# Reading the interface of a pyridoxal kinase minibinder

The starting design is a helical minibinder of 79 residues that lays its third helix across pyridoxal kinase, with its second and fourth helices also touching the target.

Target sequence: MANEECRVLSIQSTVVFGYVGNKSASFPLQVLGFDVSTINSVQFSNHTGYGKFKGQVLNDDDVECLYEGLKENNIHNFTHLLTGYIGSKSFLQKVGDIIKDMKITNPTLTYVCDPVMGDNGKMYVPKELLPVYKETILPLADIITPNQYEADCLPVVMKQTVHQCHNGTA

Starting design: SLEELARRYFEELGIPPDEDLFPILRAALGAPSPLIVFVVALKRILEKYPHLSPEKRRRMREIVREIGEAVLREARRRR

Modelled complex:
Amino acid sequence: MANEECRVLSIQSTVVFGYVGNKSASFPLQVLGFDVSTINSVQFSNHTGYGKFKGQVLNDDDVECLYEGLKENNIHNFTHLLTGYIGSKSFLQKVGDIIKDMKITNPTLTYVCDPVMGDNGKMYVPKELLPVYKETILPLADIITPNQYEADCLPVVMKQTVHQCHNGTA
Amino acid sequence: SLEELARRYFEELGIPPDEDLFPILRAALGAPSPLIVFVVALKRILEKYPHLSPEKRRRMREIVREIGEAVLREARRRR
């Protein structure tokens, strides 16, 4: 199917029940022939729109630890990076460090940033993520995929911007 | 056309095509990684429509392949 090199690292949320983040992206990536590796920034029982949920949040030390494990085994050379929901500033800053290192390892890495922050006038993430996106993450992205709300919050000075329809995930 | 194909498939799944699909497909055709852009779009659509029946989810595999192949063909034609 895919005519591209096929190694994707995907850093997004997941849920036990339902479809969000990595759980929503992994299946179509696999169908299209990508070899998908996932780091789950959060793991919840279900999406937060149910009103009740339980789960775990991966912190910046945890994502650094996982990436170091890949590096120690020399299995950190990906063709694509995909990022989605990230809920804390320190995690997002660490992801920025990881992107830079991944681009050193593979200078042709394609980074697709899905800057999940909100929809329909409602921000789902802390406001302190905005400066990290603007100053660190978006300059590293090759493609960004904001909805209209997110596009309005972020500078539109990117190599390629793909405007998405409304995102109902909280 | 790609849009006609996608419209038929997503209508079969109960997903409204005009709000969610066509801007994304058009943008994907110009992107350096059109399949990844398609996946991101699909991810966000699935998050809006989480209650697809098991039968429709099994059908989704076939639809993803067919739309993905069409995306690649059209992107290559435009180069």

All structures and binding effects here come from computer modelling, not measurement.

On binder helix 3, Leu35, Ile36 and Val39 cover a largely nonpolar target surface that includes Pro28, Leu29, Leu32, Phe34 and Val112. Further along, binder Lys43 and Arg44 form salt bridges with target Asp114, and Arg44 also pairs with target Glu150. Helix 4 lies against target Tyr19, Phe27 and Val31. Each design is built on and compared with the current lead, initially this one.

## The flanks of the interface and the loop before helix 3

What happens when L46H in helix 3 is paired with L72V in helix 4?

Result: Predicted binding is reduced. Binder Leu46 only grazes target Ser24, whereas His46 rests against target Tyr19. Val72 finds target Met1, and binder Ile24 gains target Cys165, but Lys43 loses target Ala25. New contacts alone do not guarantee a better design.

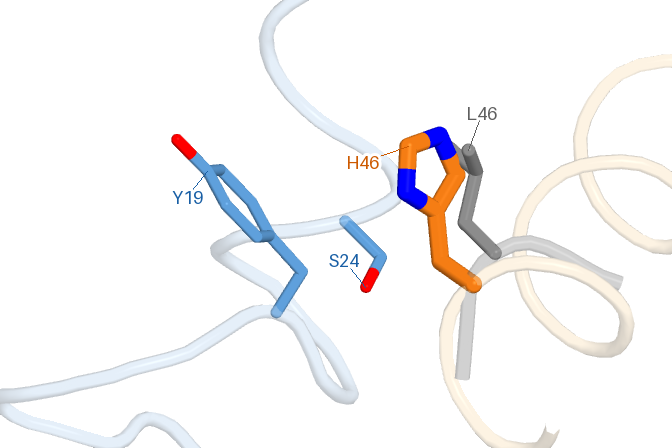
L46H near target Tyr19 and Ser24, with the old side chain gray, the new one orange and target residues blue. Only one of the repeated predictions is pictured each time, with dashes for its possible hydrogen bonds; the discussion ignores those that don't recur across predictions.

How does the design respond to S33E in the loop and L42H in helix 3?

Result: Predicted binding is essentially unchanged, and neither mutation is kept. Glu33 preserves serine's hydrogen bond to target His80 while reaching target Thr110 and Ile143. His42 meets target Pro28, as leucine does. Retaining these interactions may explain the tolerance.

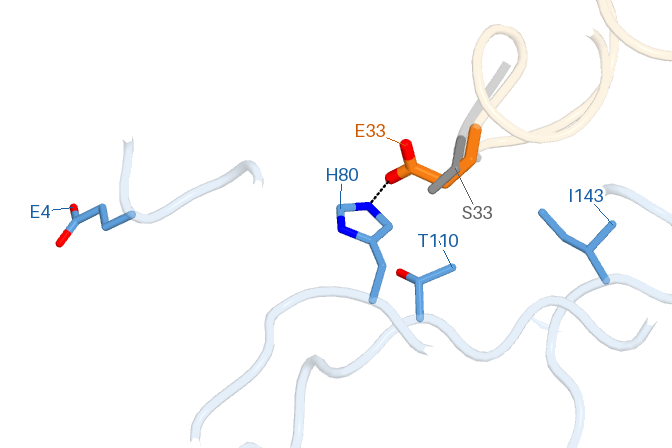
S33E beside target His80, Thr110 and Ile143.

What about F22I in helix 2 together with L35E in helix 3?

Result: The predicted effect is negative. Binder position 22 has no lasting target contact either way. Leu35 lies against target Leu32 and Phe34, but Glu35 keeps only Phe34, and binder Phe38 also loses Leu32. A charge on this nonpolar patch is the likely cost.

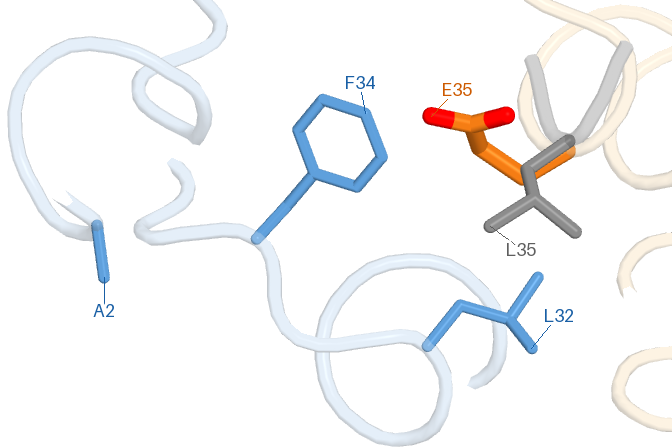
L35E beside target Leu32 and Phe34.

Suppose G30S and L72N put small polar side chains on helices 2 and 4. What follows?

Result: Predicted binding stays about level, so the current lead stands. Binder Gly30's backbone hydrogen bond to target Gln160 gives way to a faint touch on His166, while Asn72 brushes target Asn3. That hydrogen bond appears dispensable.

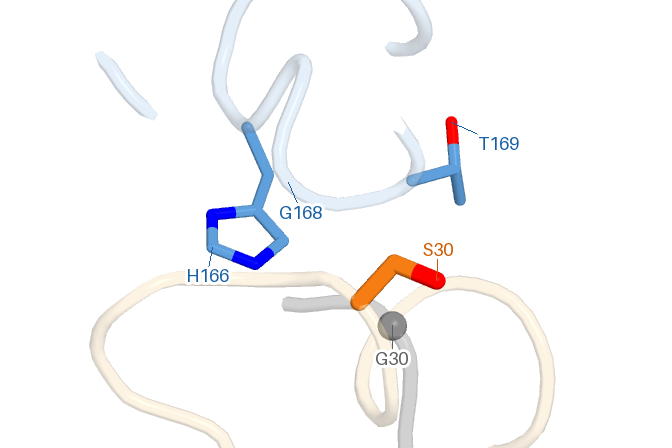
G30S near target His166, Gly168 and Thr169.

What do two leucines, S33L and I36L, do around the start of helix 3?

Result: They reduce predicted binding. Leu36 keeps isoleucine's target partners, Phe34, His80 and Val112. Leu33 touches target His80 and Thr110 but cannot make serine's hydrogen bond, and binder Asp20 now approaches the like charge of target Asp119. The lost bond, repulsion or altered branching could each contribute.

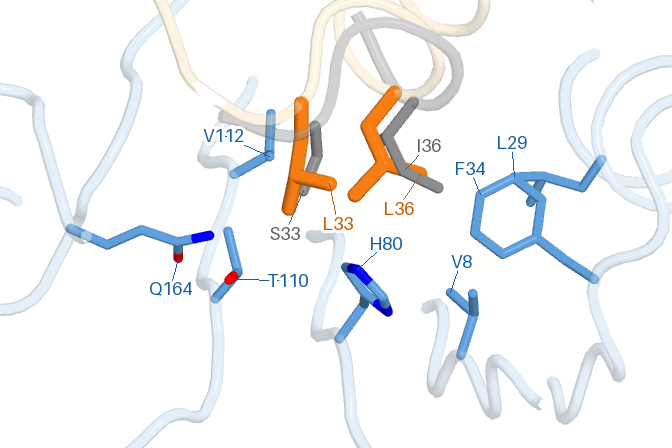
I36L and S33L among target Phe34, His80, Thr110 and Val112.

## Helices 4 and 2

How does helix 4 take V64M and L72K?

Result: Predicted binding is reduced. Binder Val64 nestles among target Pro28, Val31 and Leu32; the longer methionine trades Leu32 for Phe27. Position 72 stays clear of the target. Compact valine may fit better, although lysine's share cannot be separated.

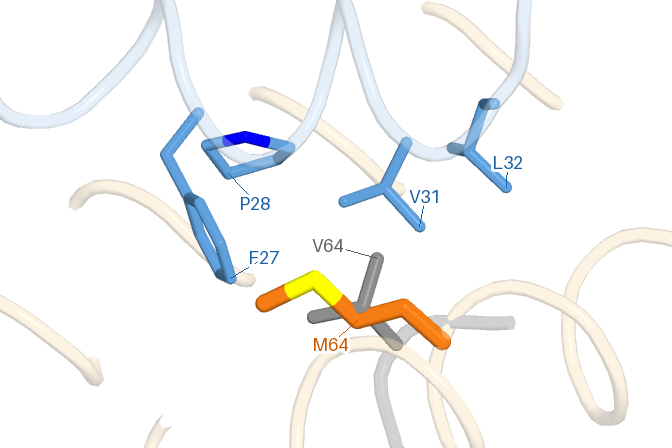
V64M against target Phe27, Pro28, Val31 and Leu32.

What comes of E19A in helix 2 and P32L in the following loop?

Result: The predicted effect is strongly negative. Binder Pro32 sits against target Ile143, while Leu32 merely skims Ile143 and Gln160. Ala19 gives up a marginal contact with target Cys165. Because proline restricts the backbone, replacing it may cost the loop both shape and packing.

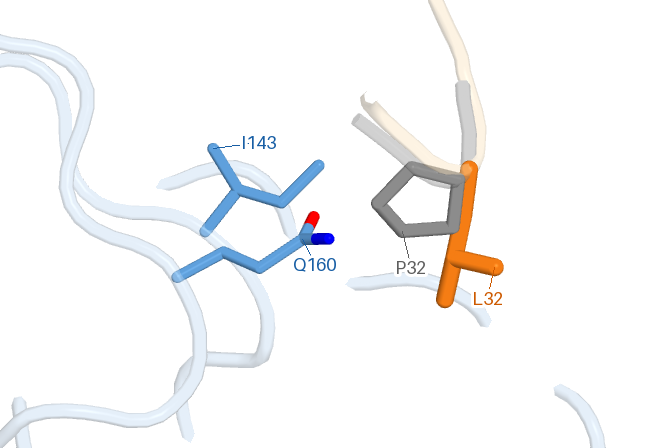
P32L near target Ile143 and Gln160.

And if helix 2 carries I24L and A27E?

Result: There is little change in predicted binding, and the pair is set aside. Binder Ile24 grazes target His163 and Gln164, whereas Leu24 settles against Thr145. Glu27 loses alanine's contact with target Val162. The gain and loss may cancel, or both may matter little.

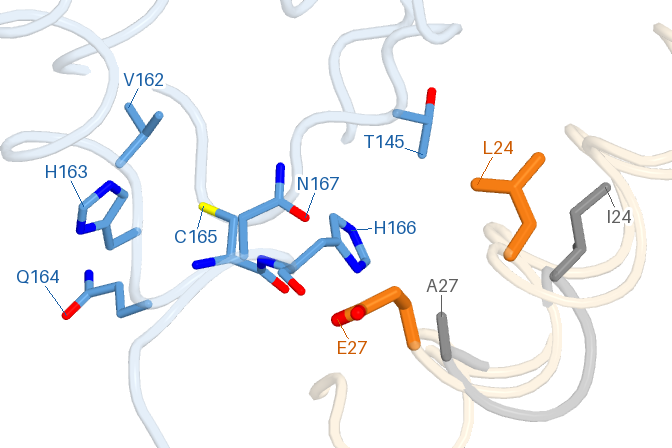
I24L and A27E near target Thr145, Val162, His163 and Gln164.

What happens when F22I returns, now with I24V?

Result: Predicted binding is improved, and this design becomes the current lead. Neither new side chain holds a target contact, and Ile24's faint ones disappear, so contacts do not explain the gain. The presence of F22I here does strengthen the suspicion that L35E causes the earlier drop.

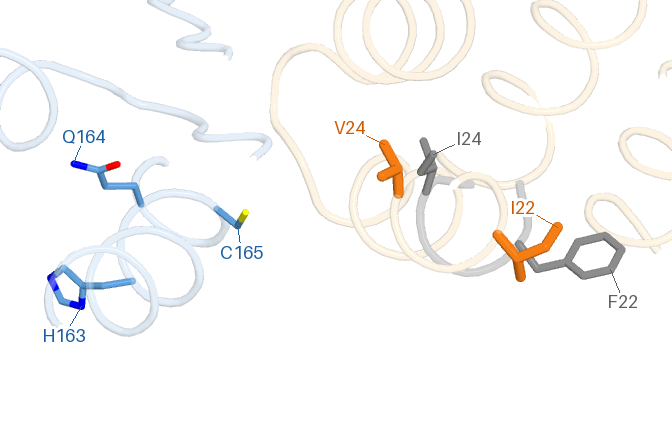
I24V and F22I, with target His163, Gln164 and Cys165.

## The middle of helix 3

What is the effect of neighbouring glutamines, L42Q and K43Q?

Result: Predicted binding is sharply reduced. Gln42 keeps target Pro28 and adds a hydrogen bond to the backbone of target Ser24. Gln43 hydrogen-bonds to target Gln12 and Ser24, but lysine's salt bridge to Asp114 and its packing around Gly21 are gone. Neutral hydrogen bonds seem a poor substitute for this charge pair.

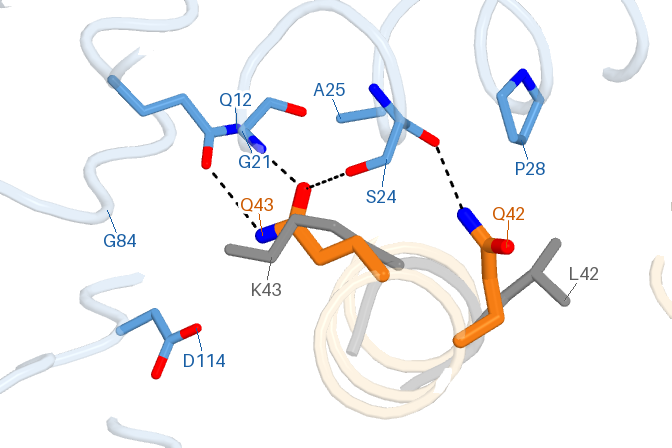
K43Q and L42Q near target Gln12, Ser24, Pro28 and Asp114.

How does R44E fare alongside the loop mutation S33Y?

Result: The pair has a large negative predicted effect. Binder Arg44 bridges to target Asp114 and Glu150; Glu44 engages neither and is probably repelled by them. Tyr33 reaches target Thr110 and Ile143 but drops the hydrogen bond to His80. Binder Pro32, Leu35 and Val40 also lose contacts, so charge reversal may be only part of the cause.

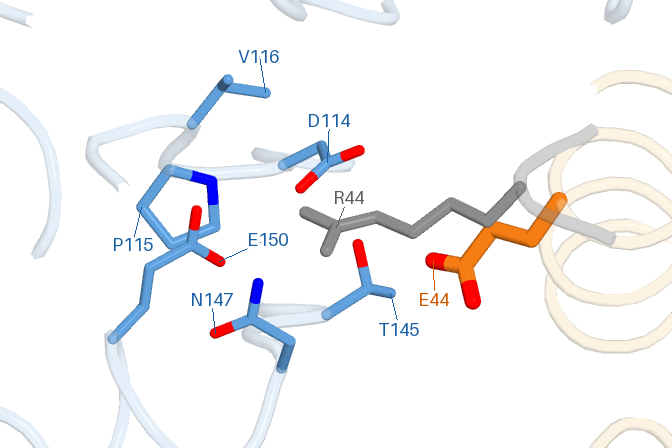
R44E near target Asp114, Thr145 and Glu150.

What if two side chains grow, through V39Y and, in helix 4, G68Q?

Result: Predicted binding is greatly reduced. Tyr39 retains valine's target partners, Ala25, Pro28 and Leu29, adding Leu82 and a hydrogen bond to Gln12. Gln68 bonds to the backbone of target Leu32, which glycine hardly reaches. Yet the binder shifts, and its Pro32, Leu35 and Val40 lose contacts. The extra bulk plausibly displaces the helix.

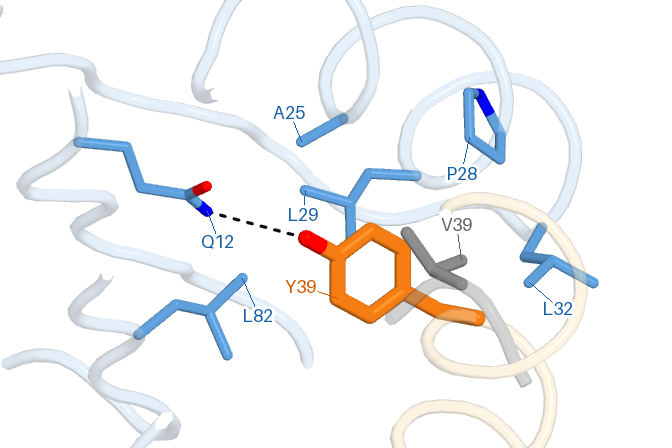
V39Y among target Gln12, Ala25, Pro28, Leu29 and Leu82.

What about V39I, combined with G30E in helix 2?

Result: Here too the predicted effect is strongly negative. Position 30 has no stable target contact in the current lead or in this design. Ile39 loses target Ala25 and reaches Leu32 and Phe34 instead. Together with the tyrosine design, this suggests a site sized for valine, though replacing Gly30 at a helix end could also strain the backbone.

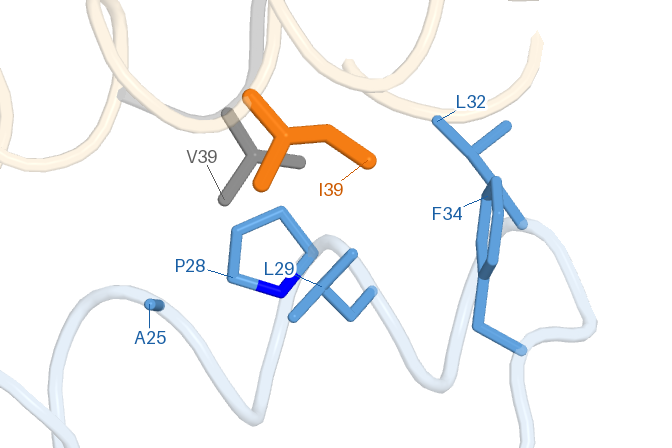
V39I among target Ala25, Pro28, Leu29, Leu32 and Phe34.

## Around target Tyr19 and the binder's periphery

What happens when helix 4 exchanges two arginines through R57V and R61F?

Result: The predicted effect is positive, and both mutations join the current lead. Arg57, which hydrogen-bonds to target Tyr19 in the starting design, only brushes it by this stage; Val57 rests against it. Phe61 keeps target Phe27 and exchanges Val31 for Tyr19 and Pro28. Binder Leu46 also gains Tyr19, and Glu47 and Pro50 reach target His47, though some other contacts lapse. This ring-rich patch seems to suit nonpolar partners, but neither mutation can take sole credit.

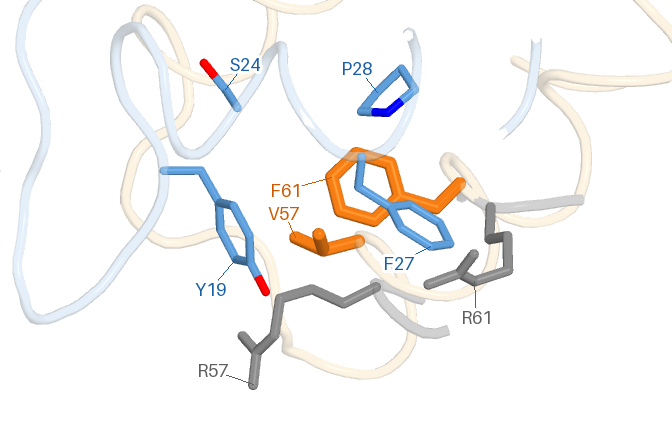
R61F and R57V near target Tyr19, Phe27 and Pro28, with the old binder laid onto the new pose.

What do L21I in helix 2 and P54Q in helix 4 bring?

Result: Predicted binding improves, making this the current lead. Neither position holds a target contact before or after, and binder Val24 loses one with target Gln164. The contacts leave this gain unexplained; an effect on the binder's own fold is possible.

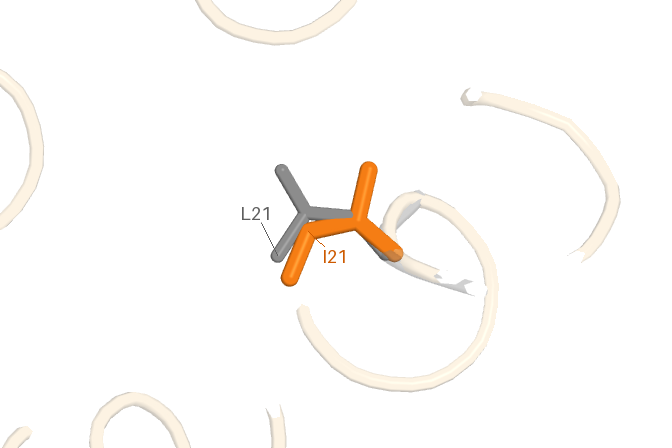
L21I, with no target residue close enough to be drawn.

How does the end of helix 3 respond to E47H and K48R?

Result: Predicted binding is about the same, so the mutations are not carried forward. Binder Glu47 touches target Val20 and hydrogen-bonds to target Gly21 and His47; its replacement only skims target Tyr19 and Val20. Arg48 grazes target His166, and binder Arg44 gains a hydrogen bond to the backbone of target Thr145, which may offset the losses.

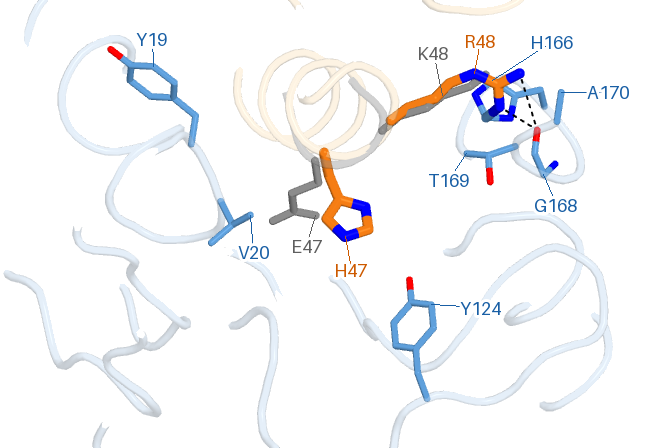
E47H and K48R near target Tyr19, Val20 and His166.

## The whole interface

The best design carries L21I, F22I, I24V, P54Q, R57V and R61F. Its predicted binding is greatly improved over the start, and its interface is modelled with confidence.

Final design: SLEELARRYFEELGIPPDEDIIPVLRAALGAPSPLIVFVVALKRILEKYPHLSQEKVRRMFEIVREIGEAVLREARRRR

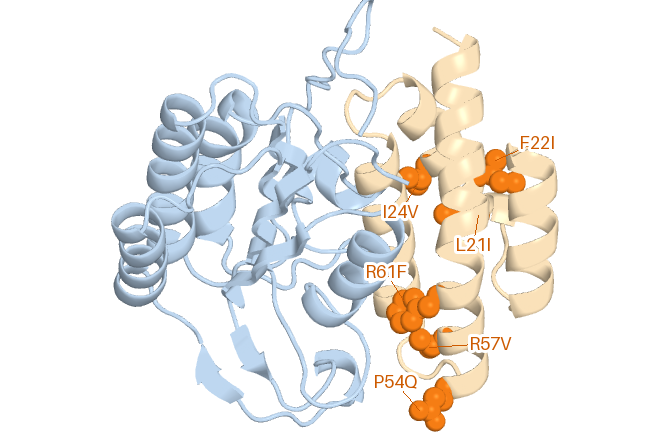
The final complex, with the target pale blue, the binder pale orange and side chains that differ from the start as orange spheres.

So what does this target want? Since the mutations come in pairs, preferences at single positions are inferences. The predictions favor a nonpolar face on binder helix 3, built on Leu35, Ile36, a compact Val39 and Val40, followed by positive Lys43 and Arg44 facing the target's acidic Asp114 and Glu150 region. In the binder's loop, they favor Pro32 and a side chain at 33 that hydrogen-bonds to target His80. On helix 4, they favor nonpolar Val57, aromatic Phe61 and small Val64 over the target surface around Tyr19, Phe27 and Pro28.

Binder positions with little or no contact, such as 21, 22, 24 and 54, also appear worth varying. The predictions argue against a negative charge at 35, extra bulk at 39, removing the proline at 32, and neutralizing or reversing the charges at 43 and 44, even where new hydrogen bonds form in exchange.